Designing a nanobody against a Brevibacterium ATP-binding protein

The surface to be covered on this target, an ATP-binding protein from Brevibacterium, consists of a helix, nearby strands and their adjoining loops. It mixes hydrophobic side chains with polar and charged ones, many of them acidic.

Target sequence: MEIKIGITQSTREITVESDLDAQQLKELVDSALTNRTPLVLEDGQRRVVVPADSIAYVDSGPSTQGRVGFGIS

Starting nanobody: QVQLVESGGGSVQAGGSLRLSCAASGNISRINIMGWFRQGPGKEREGVASILLAYGTPYYTDSVKGRFTISQDNAKNTIYLQMNSLKPEDTAMYFCAGRAAASLSLRHAEWWDYWGRGTQVTVSS

Numbering runs sequentially along each chain rather than by an antibody scheme. All structures and effects on binding are computed estimates, untested by experiment. Each variant is built on and compared with the running best, initially the starting nanobody. Residues belong to the binder unless marked as the target's.

Q: What does L104->N do in CDR3?

A: Predicted affinity is about the same. A hydrophobic side chain becomes a polar amide, but the model cannot place either design reliably on the target, so there are no contacts to compare. L104 stays.

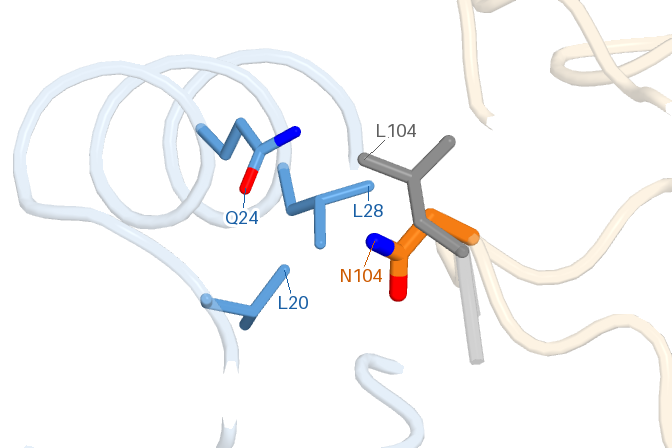
L104->N beside target L20, Q24 and L28, with the old side chain gray, the new one orange and target residues blue. The close-ups each come from a single predicted structure, whose polar contacts are dashed; only those that persist from model to model count as bonds in the text.

Q: How does Y55->R fare in CDR2?

A: It is level by the score and is not kept. A positive charge might seem suited to an acidic surface, yet the nanobody still finds no settled position.

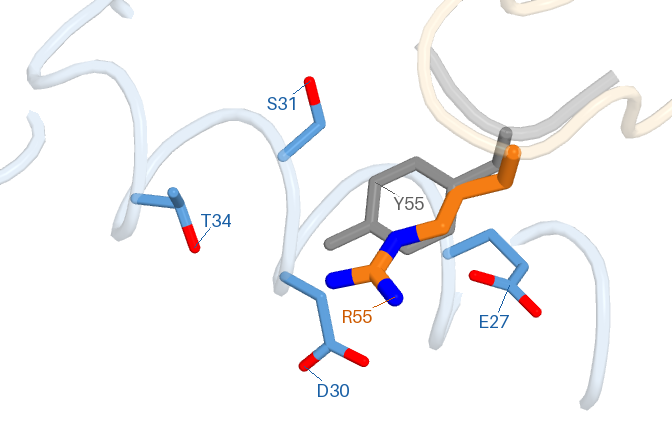
Y55->R with target E27, D30, S31 and T34.

Q: What follows from I33->V in CDR1?

A: No real change in binding is predicted. Valine keeps the branched, hydrophobic character with one carbon fewer, and the placement remains uncertain. I33 is retained.

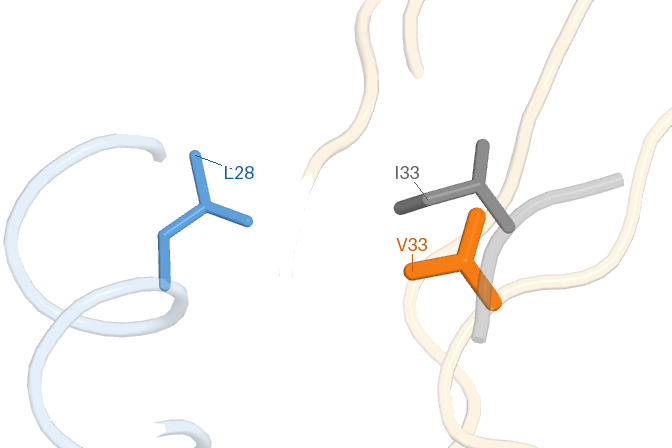
I33->V with target L28.

Q: What about L52->R in CDR2?

A: This is predicted to diminish binding and is dropped. A long, charged side chain replaces a hydrophobic one, but neither design has dependable contacts that could explain the decline.

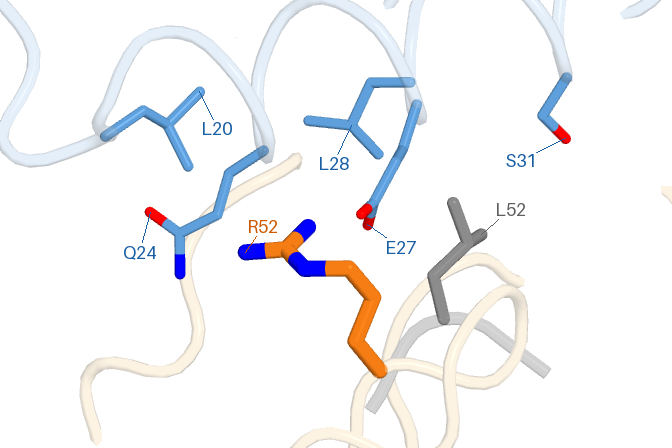
L52->R with target L20, Q24, E27, L28 and S31.

Q: How does T57->N, also in CDR2, compare?

A: Predicted affinity is lower, so threonine stays. Both residues are small and polar, though they differ in shape and hydrogen-bonding geometry. With neither complex well defined, the cause is unclear.

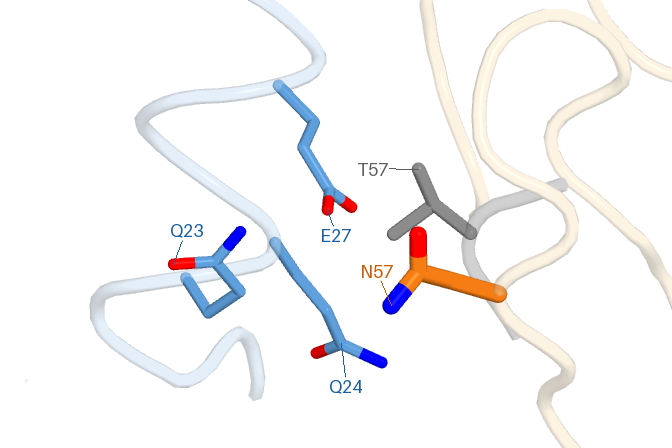
T57->N with target Q23, Q24 and E27.

Q: What happens with A54->Q in the same loop?

A: It is predicted to boost binding and becomes the running best. The nanobody now has a credible position, with Q54 grazing target S31, T34 and N35 at the end of the helix. An amide plausibly suits these polar neighbors, although such light contact hardly explains the whole gain.

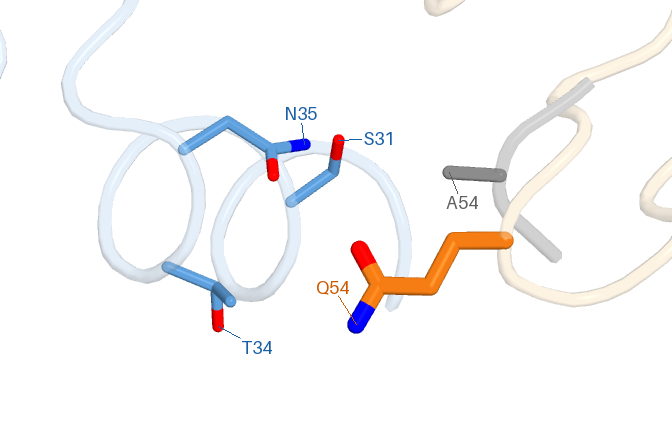
A54->Q with target S31, T34 and N35.

Q: What does S105->G do in CDR3?

A: The variant is superior by the score and is carried forward. Serine lies against target E42 and hydrogen-bonds to it, whereas glycine only brushes it. In exchange, the R107 backbone bonds to that glutamate, H108 settles against it, and Y55 gains a hydrogen bond to target D30. Glycine's flexibility may let the loop seat its other residues better.

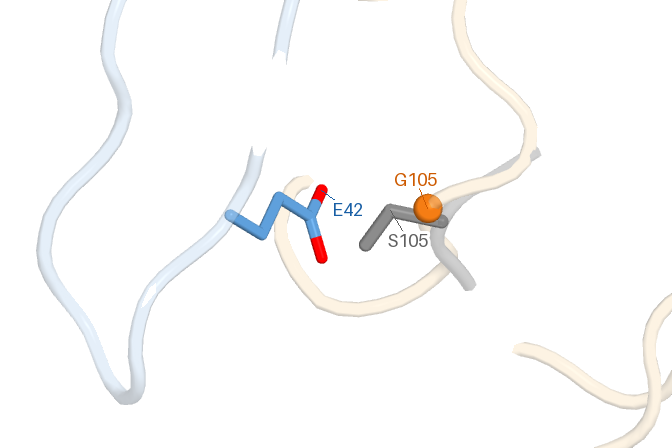
S105->G with target E42.

Q: What comes of pairing L52->G in CDR2 with L106->W in CDR3?

A: Predicted affinity is far lower, and the pair is discarded. L52 rests on target E27, L28 and S31, while glycine scarcely reaches the first of these. The L106 backbone hydrogen-bonds to target E42, but tryptophan holds no lasting contact. Y59 also loses target D19 and L20, and new contacts from N32 and Q54 apparently fail to compensate. Either substitution, or both, could be responsible.

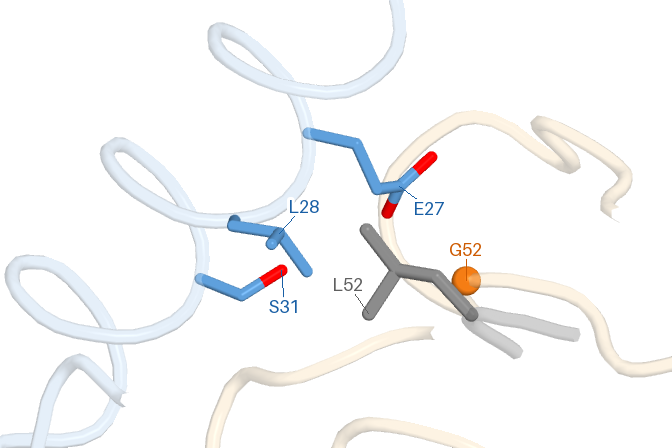
L52->G with target E27, L28 and S31.

Q: Where does E110->N in CDR3 leave the design?

A: It is about as likely to bind, by the model, and E110 stays. A salt bridge to target R47 gives way to a faint touch. That charge pair seems to contribute little, perhaps because water competes for both partners.

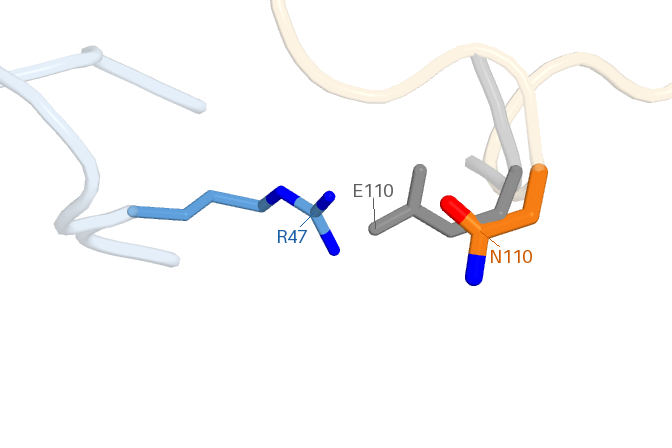
E110->N with target R47.

Q: How does T57->Y fare in CDR2?

A: It is expected to hurt greatly and is rejected. Threonine fits against target Q24 and E27, hydrogen-bonding to the latter, while with tyrosine the nanobody has no reliable placement. Since asparagine also ranks lower in the starting design, the site may prefer threonine's particular shape as well as its small size.

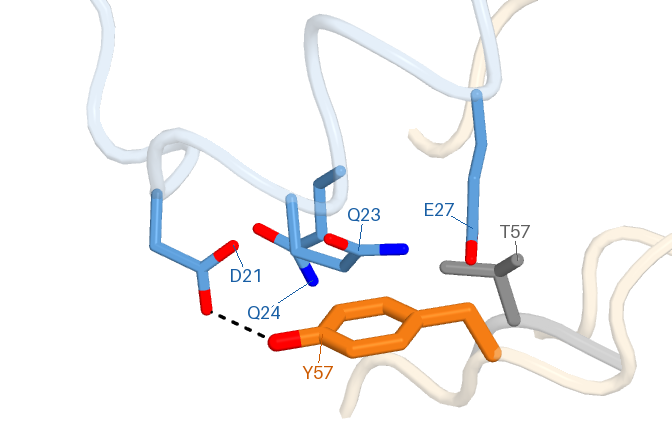
T57->Y with target D21, Q23, Q24 and E27.

Q: What does Y55->R do now that Q54 and G105 are present?

A: The variant is inferior by the score, so tyrosine stays. Y55 lies on target E27 and D30 and hydrogen-bonds to the aspartate. Arginine forms salt bridges with both and reaches target S31, but the T57 hydrogen bond to target E27 and the E110 bridge to target R47 disappear. Arginine brings no predicted gain in either background, suggesting that matching the helix's charge is not enough.

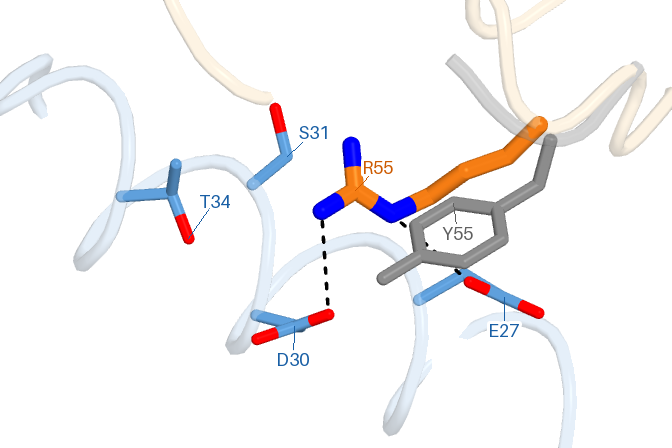
Y55->R with target E27, D30, S31 and T34.

Q: What is the effect of N32->D in CDR1?

A: By the model, this variant is much less likely to bind, and N32 is retained. Aspartate keeps the hydrogen bond to target N35 but shifts its packing from there to target T37. Q54 engages the helix more closely, while Y55 loses its bond to target D30, R107 its packing on target G44, and H108 its packing on target R47. Extra negative charge may be unwelcome on an already acidic target.

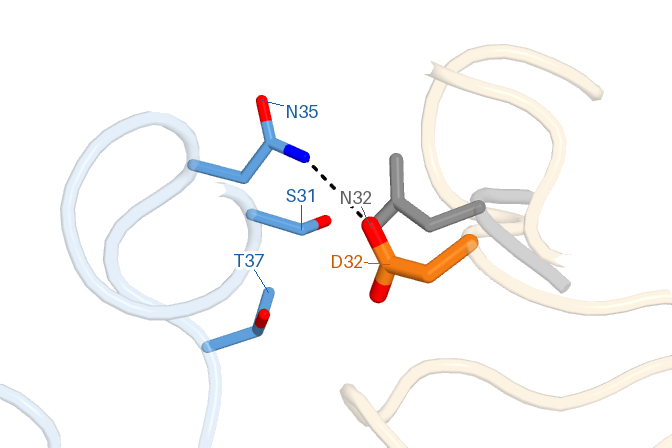
N32->D with target S31, N35 and T37.

Q: And Q54->I in CDR2?

A: It is predicted to diminish binding sharply and is set aside. Glutamine skims target D30, S31 and N35, and isoleucine only the serine. CDR3 contacts shift too: L104 gains target L20 and W111 gains target E42, but R107 stops packing on that glutamate, and H108 and E110 lose contacts with target R47. Glutamine outranks both alanine and isoleucine, so polarity seems to matter here.

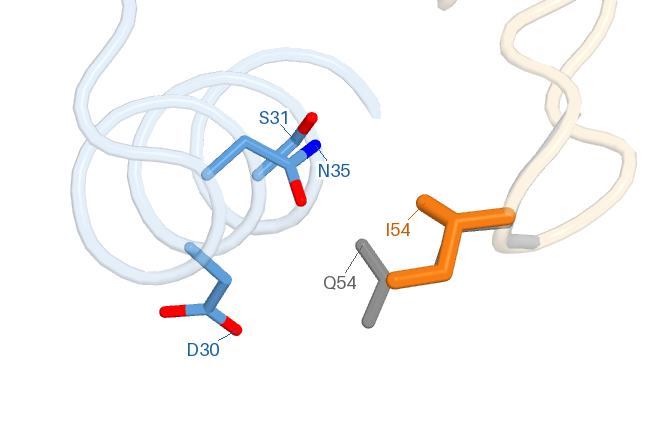
Q54->I with target D30, S31 and N35.

Q: How does L104->F compare in CDR3?

A: Predicted affinity is lower, and leucine stays. Leucine nestles against target Q24 and L28, and phenylalanine adds target L20. However, T57 loses its packing on target Q24, H108 its packing on target E42, and E110 its salt bridge. The ring may be large enough to displace neighbors. The earlier tie with asparagine says little about fit, since that design has no settled interface.

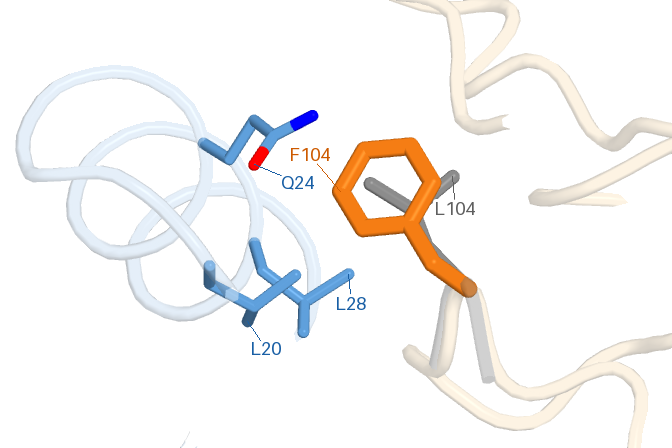
L104->F with target L20, Q24 and L28.

Q: What happens when L52->S and Y55->K are combined in CDR2?

A: The variant is far inferior by the score and is not kept. Between them, leucine and tyrosine cover target E27, L28, D30 and S31. With serine and lysine, the model can no longer position the nanobody with confidence. Lost nonpolar packing on the helix is a plausible cause, though the two effects cannot be separated.

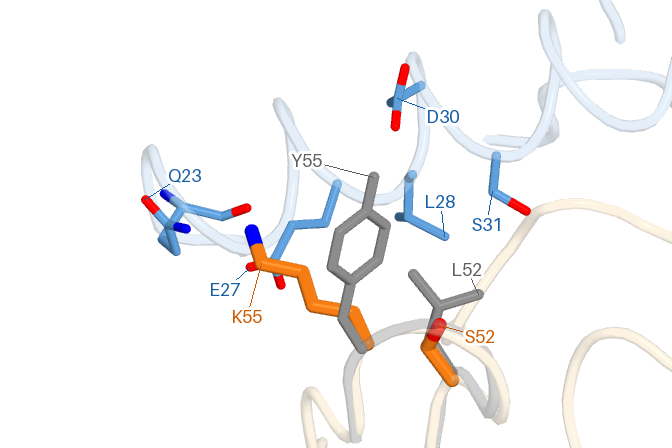
L52->S and Y55->K, overlaid on the earlier design's pose, with target Q23, E27, L28, D30 and S31.

Q: What do R99->L and W111->H do together in CDR3?

A: They are expected to help, and the variant becomes the running best. R99 only grazes target V40, and leucine makes no persistent contact. W111 lies against target R47 and V49, while histidine keeps just the arginine. Elsewhere L104 gains target L20, A102 loses target L39, and the E110 salt bridge goes. Smaller side chains may let the loop settle better, but the contacts give no clear explanation, and neither substitution can be credited alone.

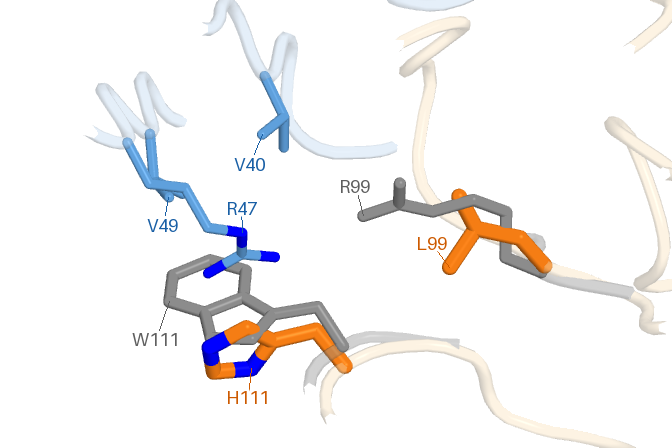
R99->L and W111->H with target V40, R47 and V49.

Q: What follows from R107->K in CDR3?

A: Predicted affinity is essentially unchanged, and arginine stays. Lysine no longer packs against target G44 but still hydrogen-bonds to its backbone. It also preserves the packing on target E42 and the bond from its own backbone to that residue. Either long, positive side chain appears to serve.

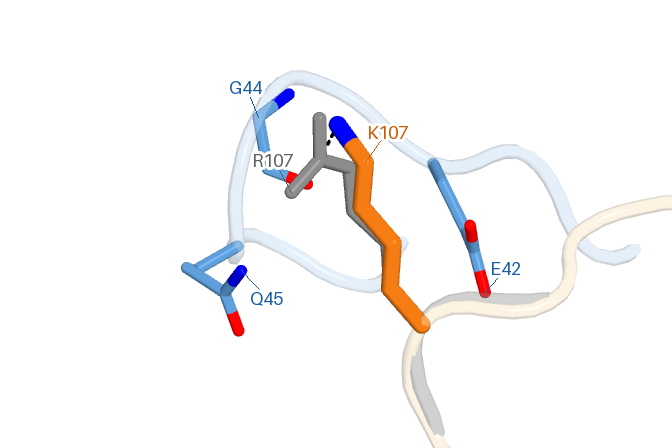
R107->K with target E42, G44 and Q45.

Q: What does Y59->G do in CDR2?

A: It is expected to hurt badly and is dropped. Tyrosine covers target D19 and L20 and hydrogen-bonds to the aspartate, whereas glycine keeps no stable contact. T57 shifts its packing from target Q24 to target E27, and N32 loses its bond to target N35. The tyrosine probably anchors this edge of the interface.

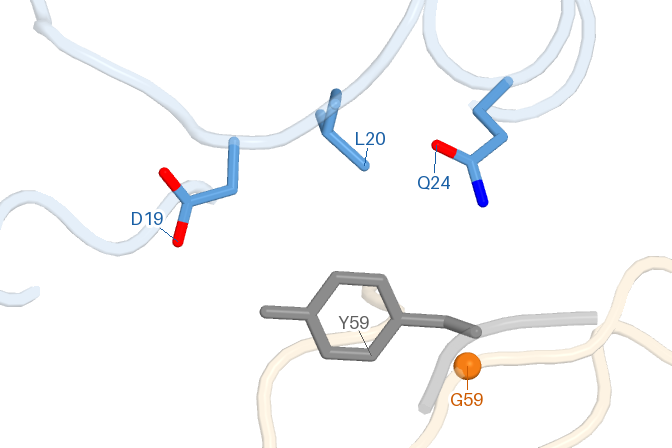
Y59->G with target D19, L20 and Q24.

The best design overall carries A54->Q, R99->L, S105->G and W111->H. Its predicted affinity is far higher than that of the start, and its interface is modeled with confidence.

Final nanobody: QVQLVESGGGSVQAGGSLRLSCAASGNISRINIMGWFRQGPGKEREGVASILLQYGTPYYTDSVKGRFTISQDNAKNTIYLQMNSLKPEDTAMYFCAGLAAASLGLRHAEHWDYWGRGTQVTVSS

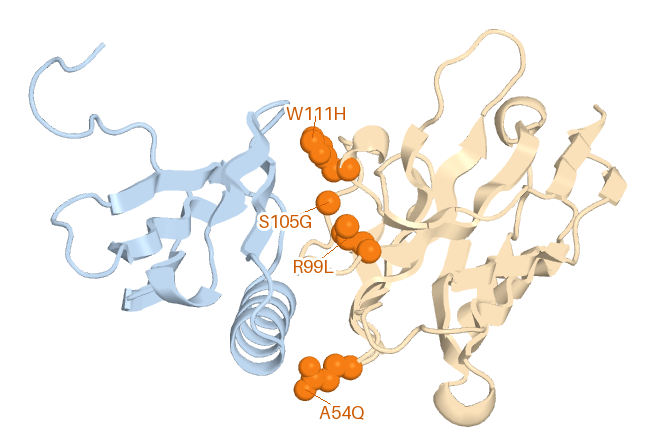
The final complex, with the target pale blue, the binder pale orange and side chains that differ from the start as orange spheres.

The predictions favor a binder that covers the target's helix and adjacent loop with closely fitting, uncharged side chains. Leucines at 52 and 104 meet around target L28, an aromatic Y55 lies over target E27 and D30, compact T57 bonds to target E27, and Y59 holds target D19 and L20. Neutral amides at 32 and 54 suit the polar end of the helix.

Along the strands, the favored design relies heavily on backbone hydrogen bonds, from A102 to target P38 and V40 and from L106 and R107 to target E42. Glycine is preferred to serine at 105, arginine or lysine serves at 107, and H108 and H111 rest against target R47. The salt bridge from 110 appears dispensable.

The predictions argue against aromatic bulk at 57 or 104, negative charge at 32, isoleucine at 54, positive charge at 52 or 55, and stripping away the side chain at 59 or, probably, 52. On this acidic surface, they favor shape and well-placed hydrogen bonds over added salt bridges.